Target, signal recognition particle 19 kDa protein from Pyrococcus abyssi: MSKFVIWTSELDSRLSKKYGRVVPRNLAVERPSIEEIEEAAKSLGFKVLQVEREKLNPKLSGIDEDLRTYGRIIIESPYGKAKTLKIIAQKIRELRRRR

Starting nanobody, numbered sequentially along the chain: QVQLQESGGGLVQAGGSLRLSCAASGRTVSDYNMGWYRQAPGKEREFVATILRVGLTLYADSVKGRFTISRDNAKNTVYLQMNSLKPEDTAVYYCAARGDLGFIGPSYSPEAVDYWGQGTQVTVSS

This is the structural model for those sequences.
């Protein structure tokens, strides 16, 4: 089990890698909320240790307000961070498709 | 609805290799989380490998390093390359399609599968 922090910005297709996106843009999602990440993680069986809804990734300092995205979550996953982010991004897409 | 047809099964000696194919029709394989399961006589159907819609691959511990799942969207086909085969790999292998992810943890329950193929027999002799 690996424990790590996930920022909303790390999955956000609106942002460049310079501004903290980790998931490849074609696999990322537009403006993911911390609530969506939490829901996806729980649905996938990843353990949610802590949710900090109002934290801003320091890499977003100075970005236009329209592009700001807040929140981070601490989770445990049986996979490394990069794999977990892709799985979560896919789950968010699945959840949005069902709405 | 997607229809799944497996092929490539057969008899192979221990240490050998085999490639299974799962041809899909009706829908595109990239729309699903695709996977392989297997069932030996007298045992429950068990997870082998999956390739997620996003392309990430995951494997059961018993096959890691020996089996490789892949996807060819142009042929609408998913493959299972099985190397270093052992007698305990003997089973009917089923292709599976799943629309949404569920729990991914230590086991990927067969009950979460939306569509099954008919199965193909793999027999590994010692």
């Amino acid at each position: 089990m690996s424990k790590f922090v996930i920022w909303t910005s790390e999955l956000d297709s609106r942002l460049s890698k310079k501004y903290g996106r980790v998931v490849p843009r074609n696999l990322a999602v537009e403006r993911p909320s911390i609530e969506e990440i939490e829901e996806a993680a729980k649905s996938l069986g990843f353990k949610v240790l802590q949710v900090e809804r109002e934290k801003l990734n320091p890499k977003l300092s100075g970005i236009d307000e329209d592009l700001r995205t807040y929140g981070r979550i601490i989770i445990e996953s049986p996979y490394g961070k990069a794999k977990t982010l892709k799985i979560i991004a896919q789950k968010i897409r699945e959840l949005r498709r069902r709405r | 609805q997607v229809q799944l047809q497996e092929s490539g099964g057969g008899l192979v000696q221990a240490g050998g290799s085999l490639r299974l194919s799962c041809a899909a029709s009706g829908r595109t394989v990239s729309d699903y989380n695709m996977g392989w399961y297997r069932q030996a006589p007298g045992k429950e159907r068990e997870f082998v490998a999956t390739i997620l819609r996003v392309g990430l691959t995951l494997y059961a511990d018993s096959v890691k390093g020996r089996f490789t799942i892949s996807r060819d969207n142009a042929k609408n086909t998913v493959y299972l390359q099985m190397n270093s085969l052992k007698p305990e790999d003997t089973a009917v292998y089923y292709c599976a399609a799943r629309g949404d992810l569920g729990f991914i943890g230590p086991s990927y329950s067969p009950e979460a599968v939306d569509y099954w193929g008919q199965g193909t027999q793999v027999t590994v002799s010692s």

All structures and outcomes below were predicted rather than measured, and real binding may differ.

## Trial 1: Phe103

Relative to the starting design, leucine in place of Phe103 in CDR3 strengthened the predicted association with the target. The starting design had no reliable placement, whereas the variant docked with Leu103 grazing target Ser43, Leu44 and Gly45. Such light contact suggested that relief from the bulky ring mattered more than new packing. This variant became the reference, the design on which further edits were made and judged.

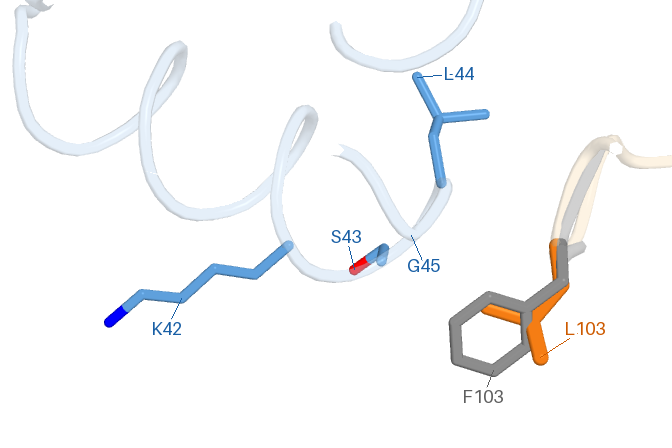
Leucine (orange) in place of Phe103 (gray), with target Lys42, Ser43, Leu44 and Gly45 (blue). Dashes in these pictures mark polar contacts in a single prediction; the text counts only contacts that most of the models share.

## Trial 2: Ile104

The model suggested that valine in place of Ile104 in CDR3 left affinity about where it was. Both residues formed a backbone hydrogen bond with target Leu44 and lay against Leu44 and Tyr79, although valine exchanged target Ile87 for Phe46. A smaller branched hydrophobe apparently served equally well. The reference kept Ile104.

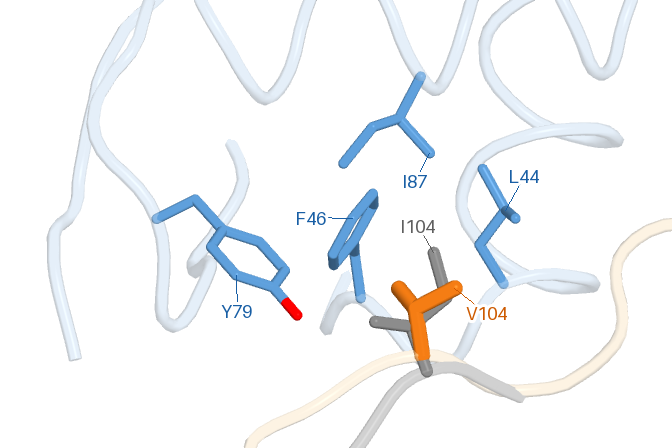
Valine in place of Ile104, with target Leu44, Phe46, Tyr79 and Ile87.

## Trial 3: Asp100

Per the model, glutamine in place of Asp100 in CDR3 probably lowered affinity sharply. Asp100 had formed a salt bridge with target Arg98, despite lying against the like-charged target Glu94. With neutral glutamine the binder could not be placed reliably, suggesting that the attraction had outweighed the repulsion. The edit was dropped.

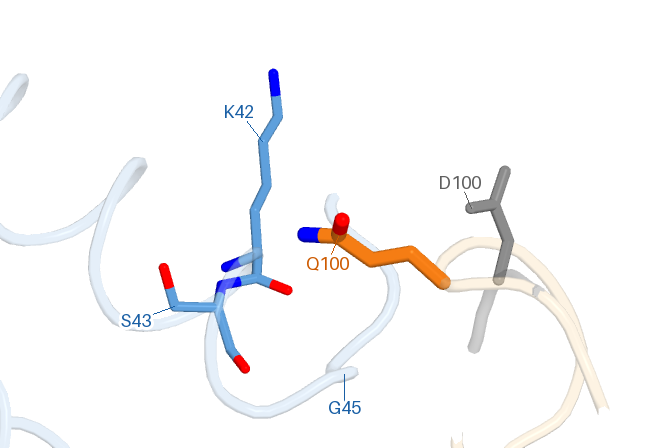
Glutamine in place of Asp100, with the old binder overlaid on the new pose and target Lys42, Ser43 and Gly45 drawn.

## Trial 4: Leu58

The binder with isoleucine in place of Leu58 in CDR2 was predicted to roughly match the reference. Either isomer rested against target Tyr79, so this hydrophobic contact seemed tolerant of altered branching. New salt bridges elsewhere, accompanied by a lost contact between binder Ile104 and target Tyr79, brought no net gain. Leu58 stayed.

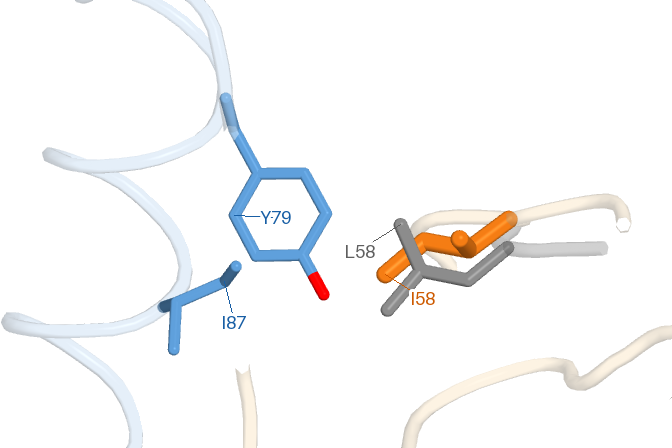
Isoleucine in place of Leu58, with target Tyr79 and Ile87.

## Trial 5: Asp100

In this binder, histidine in place of Asp100 greatly reduced predicted binding. The pose containing the salt bridge to target Arg98 gave way to an uncertain one. Histidine, like glutamine, lacks a negative charge, which again pointed to the importance of the carboxylate. Asp100 was retained.

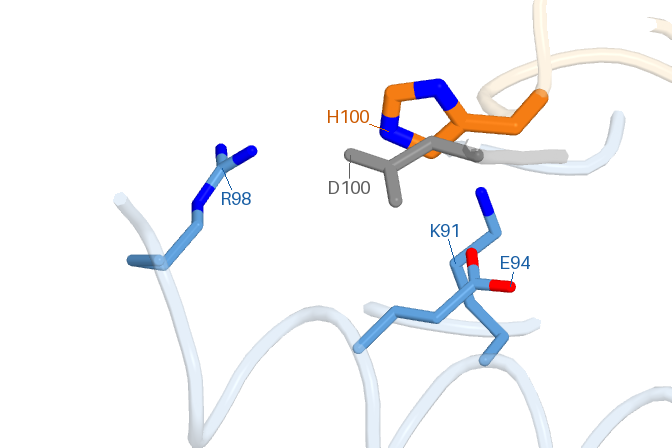
Histidine in place of Asp100, with target Lys91, Glu94 and Arg98.

## Trial 6: Asn33

Relative to the reference, glycine in place of Asn33 in CDR1 weakened the modelled association. Asn33 had hydrogen-bonded to target Gln90, and the variant had no well-defined binding mode. Glycine removes the amide and frees the backbone, either of which could have contributed. The edit was not kept.

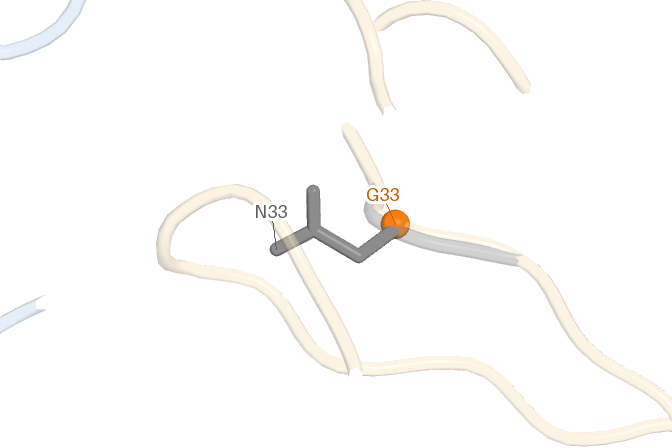
Glycine in place of Asn33, with the old binder overlaid on the new pose.

## Trial 7: Binder Arg98

The model suggested that alanine in place of the binder's Arg98 left affinity far lower than before. This CDR3 arginine had made no consistent contact with the target, yet docking became uncertain without it. The contacts did not explain the loss, though the arginine may have supported the loop's shape. The reference was unchanged.

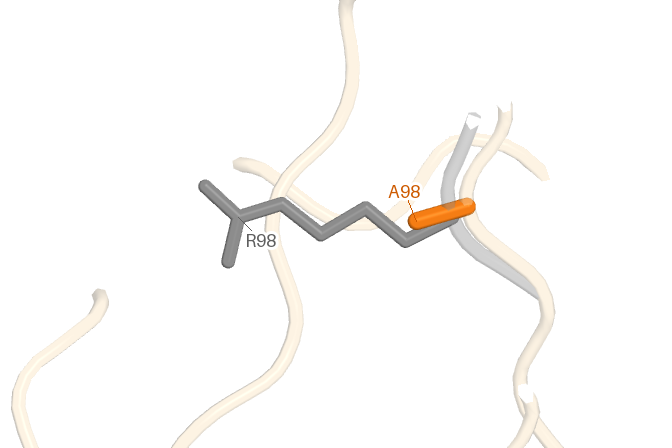
Alanine in place of binder Arg98, with the old binder overlaid on the new pose.

## Trial 8: Val54

Per the model, tryptophan in place of Val54 in CDR2 probably cut affinity substantially. Valine had fitted against target Leu27 and Gln90, with its backbone hydrogen-bonded to Gln90. The variant found no convincing position, plausibly because the indole was too large for that site. Val54 stayed.

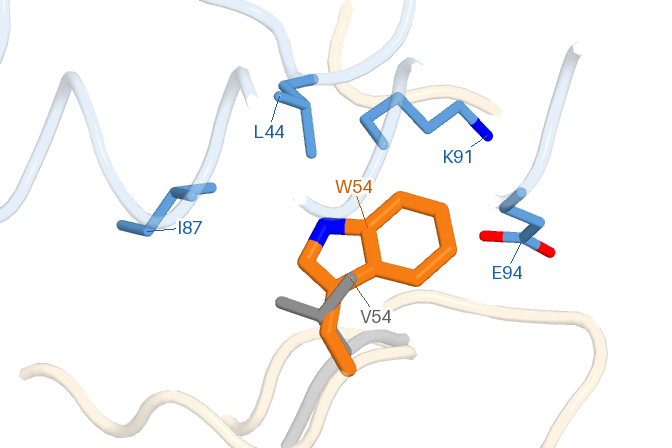
Tryptophan in place of Val54, with the old binder overlaid on the new pose and target Leu44, Ile87, Lys91 and Glu94 drawn.

## Trial 9: Leu52, Arg53 and Leu101

The binder with tyrosine in place of Leu52, serine in place of Arg53 and threonine in place of Leu101 was predicted to fall far short of the reference. In CDR2, Leu52 had brushed target Ile87 and Gln90, and Arg53 had sat near target Arg97. In CDR3, Leu101 had lain against target Leu44, Gln90 and Glu94, with backbone hydrogen bonds to Lys91 and Glu94. No dependable pose remained. Lost hydrophobic packing was a possible cause, but the edits could not be separated, and none was kept.

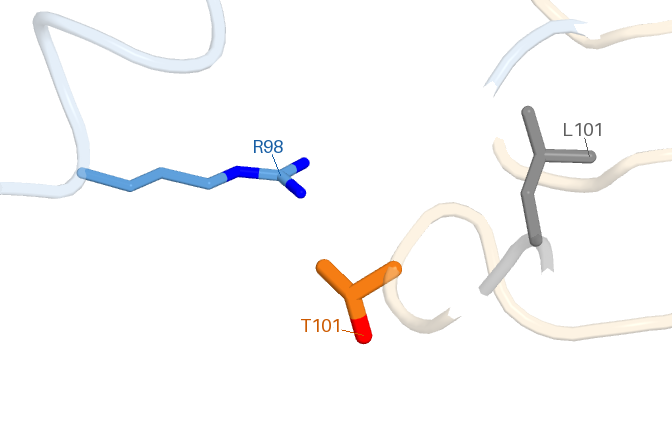
Threonine in place of Leu101, with the old binder overlaid on the new pose and target Arg98 drawn.

## Trial 10: Leu52

In this binder, asparagine in place of Leu52 strongly reduced computed binding. Although Leu52 had only skimmed target Ile87 and Gln90, the variant could not be docked with confidence. Those light contacts hardly explained the loss; a polar amide may have suited the surroundings of Ile87 poorly or unsettled CDR2. The edit was discarded.

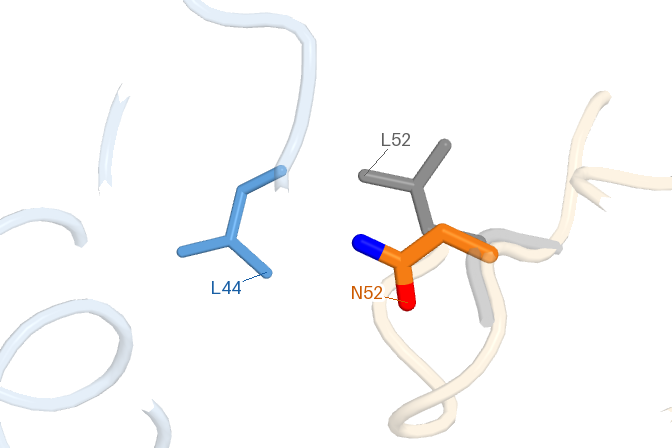
Asparagine in place of Leu52, with the old binder overlaid on the new pose and target Leu44 drawn.

## Trial 11: Leu56

Relative to the reference, glutamate in place of Leu56 in CDR2 strengthened the predicted association. Leucine had leaned on target Lys83 and Ile87. Glutamate lay along target Lys83 and Lys86 and formed a salt bridge with the latter, plausibly complementing this positive patch. Binder Leu52 also settled against target Ile87, and the backbone of binder Thr57 gained a hydrogen bond to target Lys83. This variant became the reference.

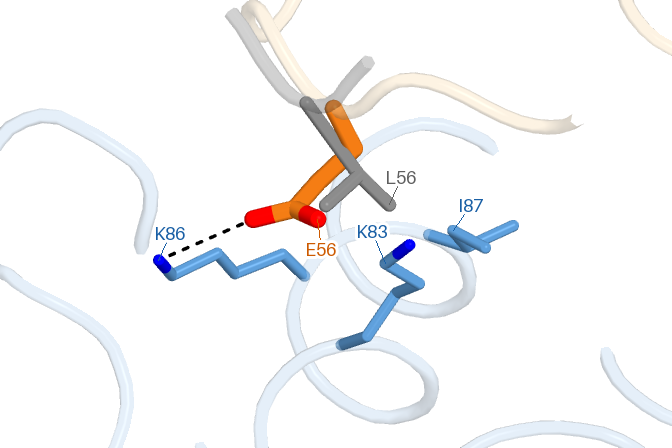
Glutamate in place of Leu56, with target Lys83, Lys86 and Ile87.

## Trial 12: Arg53

The model suggested that isoleucine in place of Arg53 left affinity far higher than before. Arginine had held a positive charge close to target Arg97. Isoleucine instead packed against target Gln90 and hydrogen-bonded to it through the backbone, while binder Ile104 gained contact with target Phe46. The gain probably reflected both reduced repulsion and closer packing. The edit was carried forward.

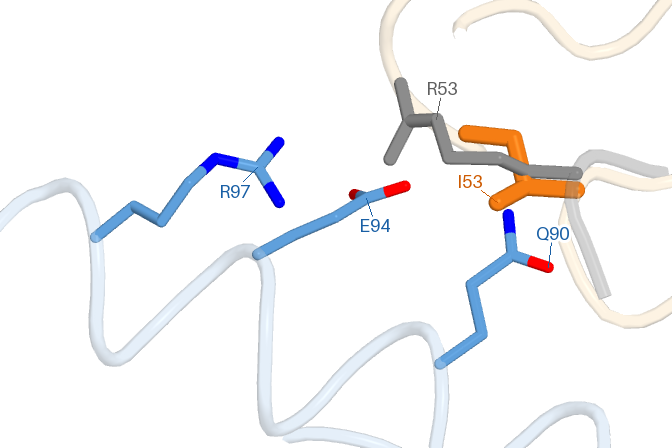
Isoleucine in place of Arg53, with target Gln90, Glu94 and Arg97.

## Trial 13: Glu56, Pro106 and Tyr108

Per the model, valine in place of Glu56, arginine in place of Pro106 and leucine in place of Tyr108 together probably boosted affinity greatly. Val56 stayed against target Lys83 and Lys86 without the salt bridge, which was apparently dispensable here. In CDR3, Pro106 and Tyr108 had lacked stable contacts, whereas Arg106 met target Gly45 and Leu108 grazed target Tyr79.

Binder Asp100 gained a salt bridge to target Lys91, and the backbones of binder Ile104 and Gly105 gained hydrogen bonds to target Tyr79 and Leu44, respectively. Binder Leu101 lost its backbone hydrogen bonds, and Ile104 left target Phe46. CDR3 thus appeared to have reseated, although no single edit could be credited. All three entered the reference.

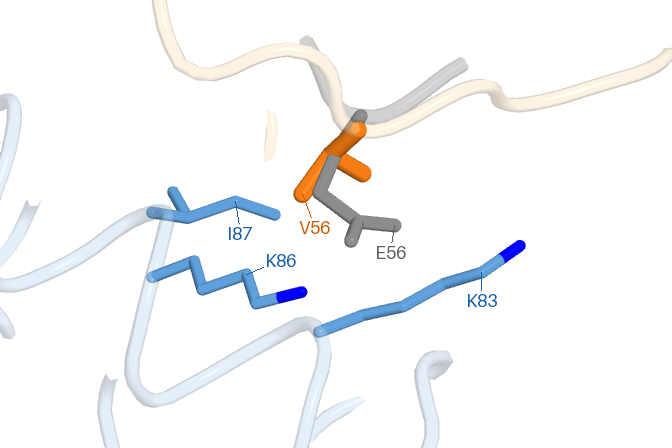
Valine in place of Glu56, with target Lys83, Lys86 and Ile87.

## Trial 14: Val54

The binder with isoleucine in place of Val54 was predicted to bind about as well as the reference. Isoleucine preserved valine's contacts with target Leu27, Lys86 and Gln90 and added Ala89, while binder Ile53 lost its packing against target Gln90. The site seemed to accept a little extra bulk without rewarding it. Val54 was retained.

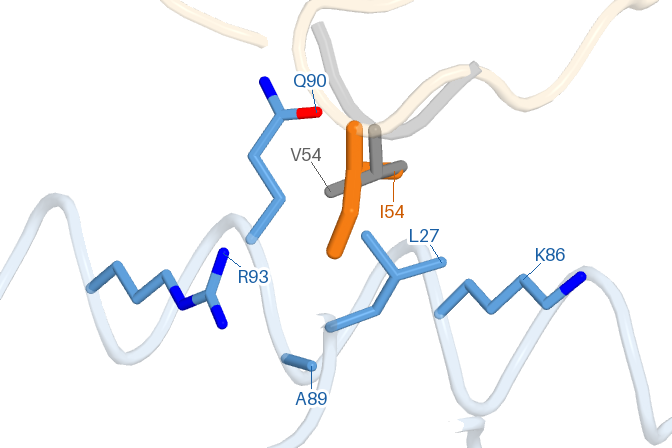
Isoleucine in place of Val54, with target Leu27, Lys86, Ala89, Gln90 and Arg93.

## Trial 15: Ile53, Asp100 and Ile104

In this binder, leucine in place of Ile53, tryptophan in place of Asp100 and glutamate in place of Ile104 severely reduced predicted binding. Leu53 remained against target Gln90. Trp100 lay across target Lys91, Glu94 and Arg98 but could not replace aspartate's salt bridges. Glu104 hydrogen-bonded to the backbone of target Gly45, while the backbone pairing of binder positions 104 and 105 with target Leu44 disappeared. The result fitted the earlier losses at position 100, but the other edits may have contributed. None was kept.

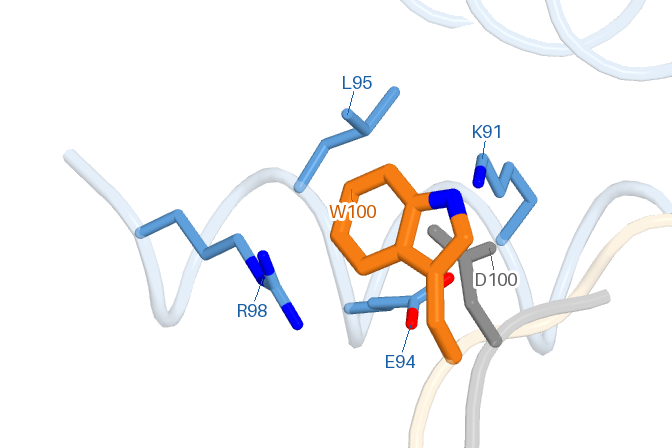
Tryptophan in place of Asp100, with target Lys91, Glu94, Leu95 and Arg98.

## Trial 16: Gly102

Relative to the reference, tyrosine in place of Gly102 in CDR3 greatly weakened the modelled association. Like glycine, tyrosine only brushed target Ser43 and Leu44, adding faint contact with Lys91. Binder Asp100 traded its salt bridge with target Lys91 for one with Arg97, binder Leu101 lost its packing against target Lys91, and binder Ile104 lost its hydrogen bond to target Tyr79. The loop may have depended on glycine's small size or backbone freedom. The edit was dropped.

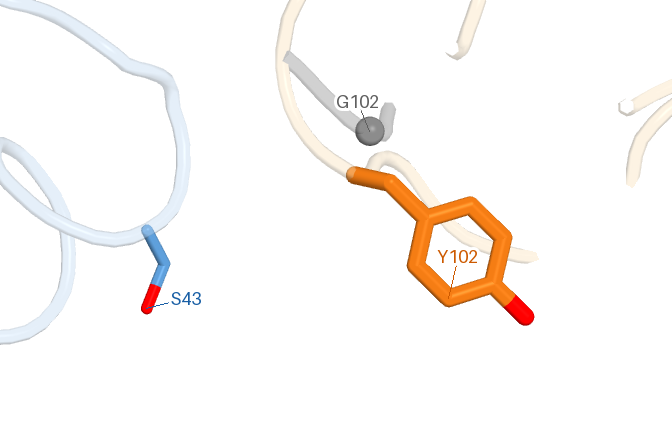
Tyrosine in place of Gly102, with target Ser43.

## Final design and target preferences

The best design was that of trial 13, predicted to bind far better than the start and with a confidently modelled interface. It differed from the start by Ile53, Val56, Leu103, Arg106 and Leu108.

Final sequence: QVQLQESGGGLVQAGGSLRLSCAASGRTVSDYNMGWYRQAPGKEREFVATILIVGVTLYADSVKGRFTISRDNAKNTVYLQMNSLKPEDTAVYYCAARGDLGLIGRSLSPEAVDYWGQGTQVTVSS

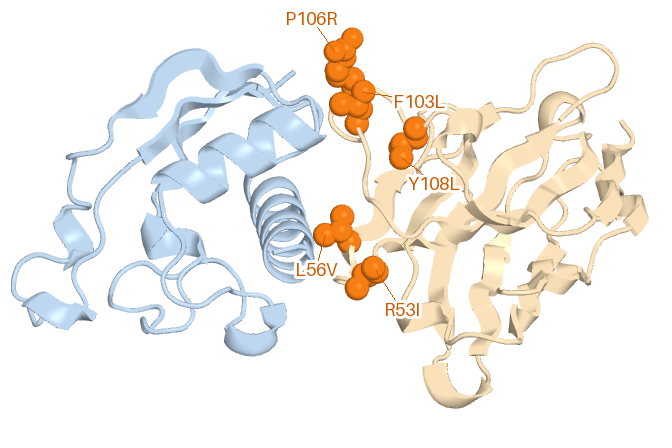
The final complex, with the target in pale blue, the binder in pale orange and side chains that differ from the start as orange spheres.

Along the target helix from Lys83 to Gln90, the predictions favored modestly sized aliphatic side chains at binder positions 52 to 54, supported by hydrogen bonds from binder Asn33 and the Thr57 backbone. Position 56 accommodated glutamate or, alongside other edits, valine, and position 58 accepted leucine or isoleucine against target Tyr79.

In CDR3, they favored aspartate at 100 to pair with target Lys91 and Arg98, glycine at 102, leucine over phenylalanine at 103, and isoleucine or valine at 104. In the best design, binder Leu101 and the backbones of 104 and 105 held target Leu44, and binder Arg106 met target Gly45.

The predictions disfavored arginine at 53 near target Arg97, large aromatic rings at 54 or 102, a polar amide at 52, and removal of the binder's Asn33, Asp100 or Arg98, even though the last made no steady contact with the target.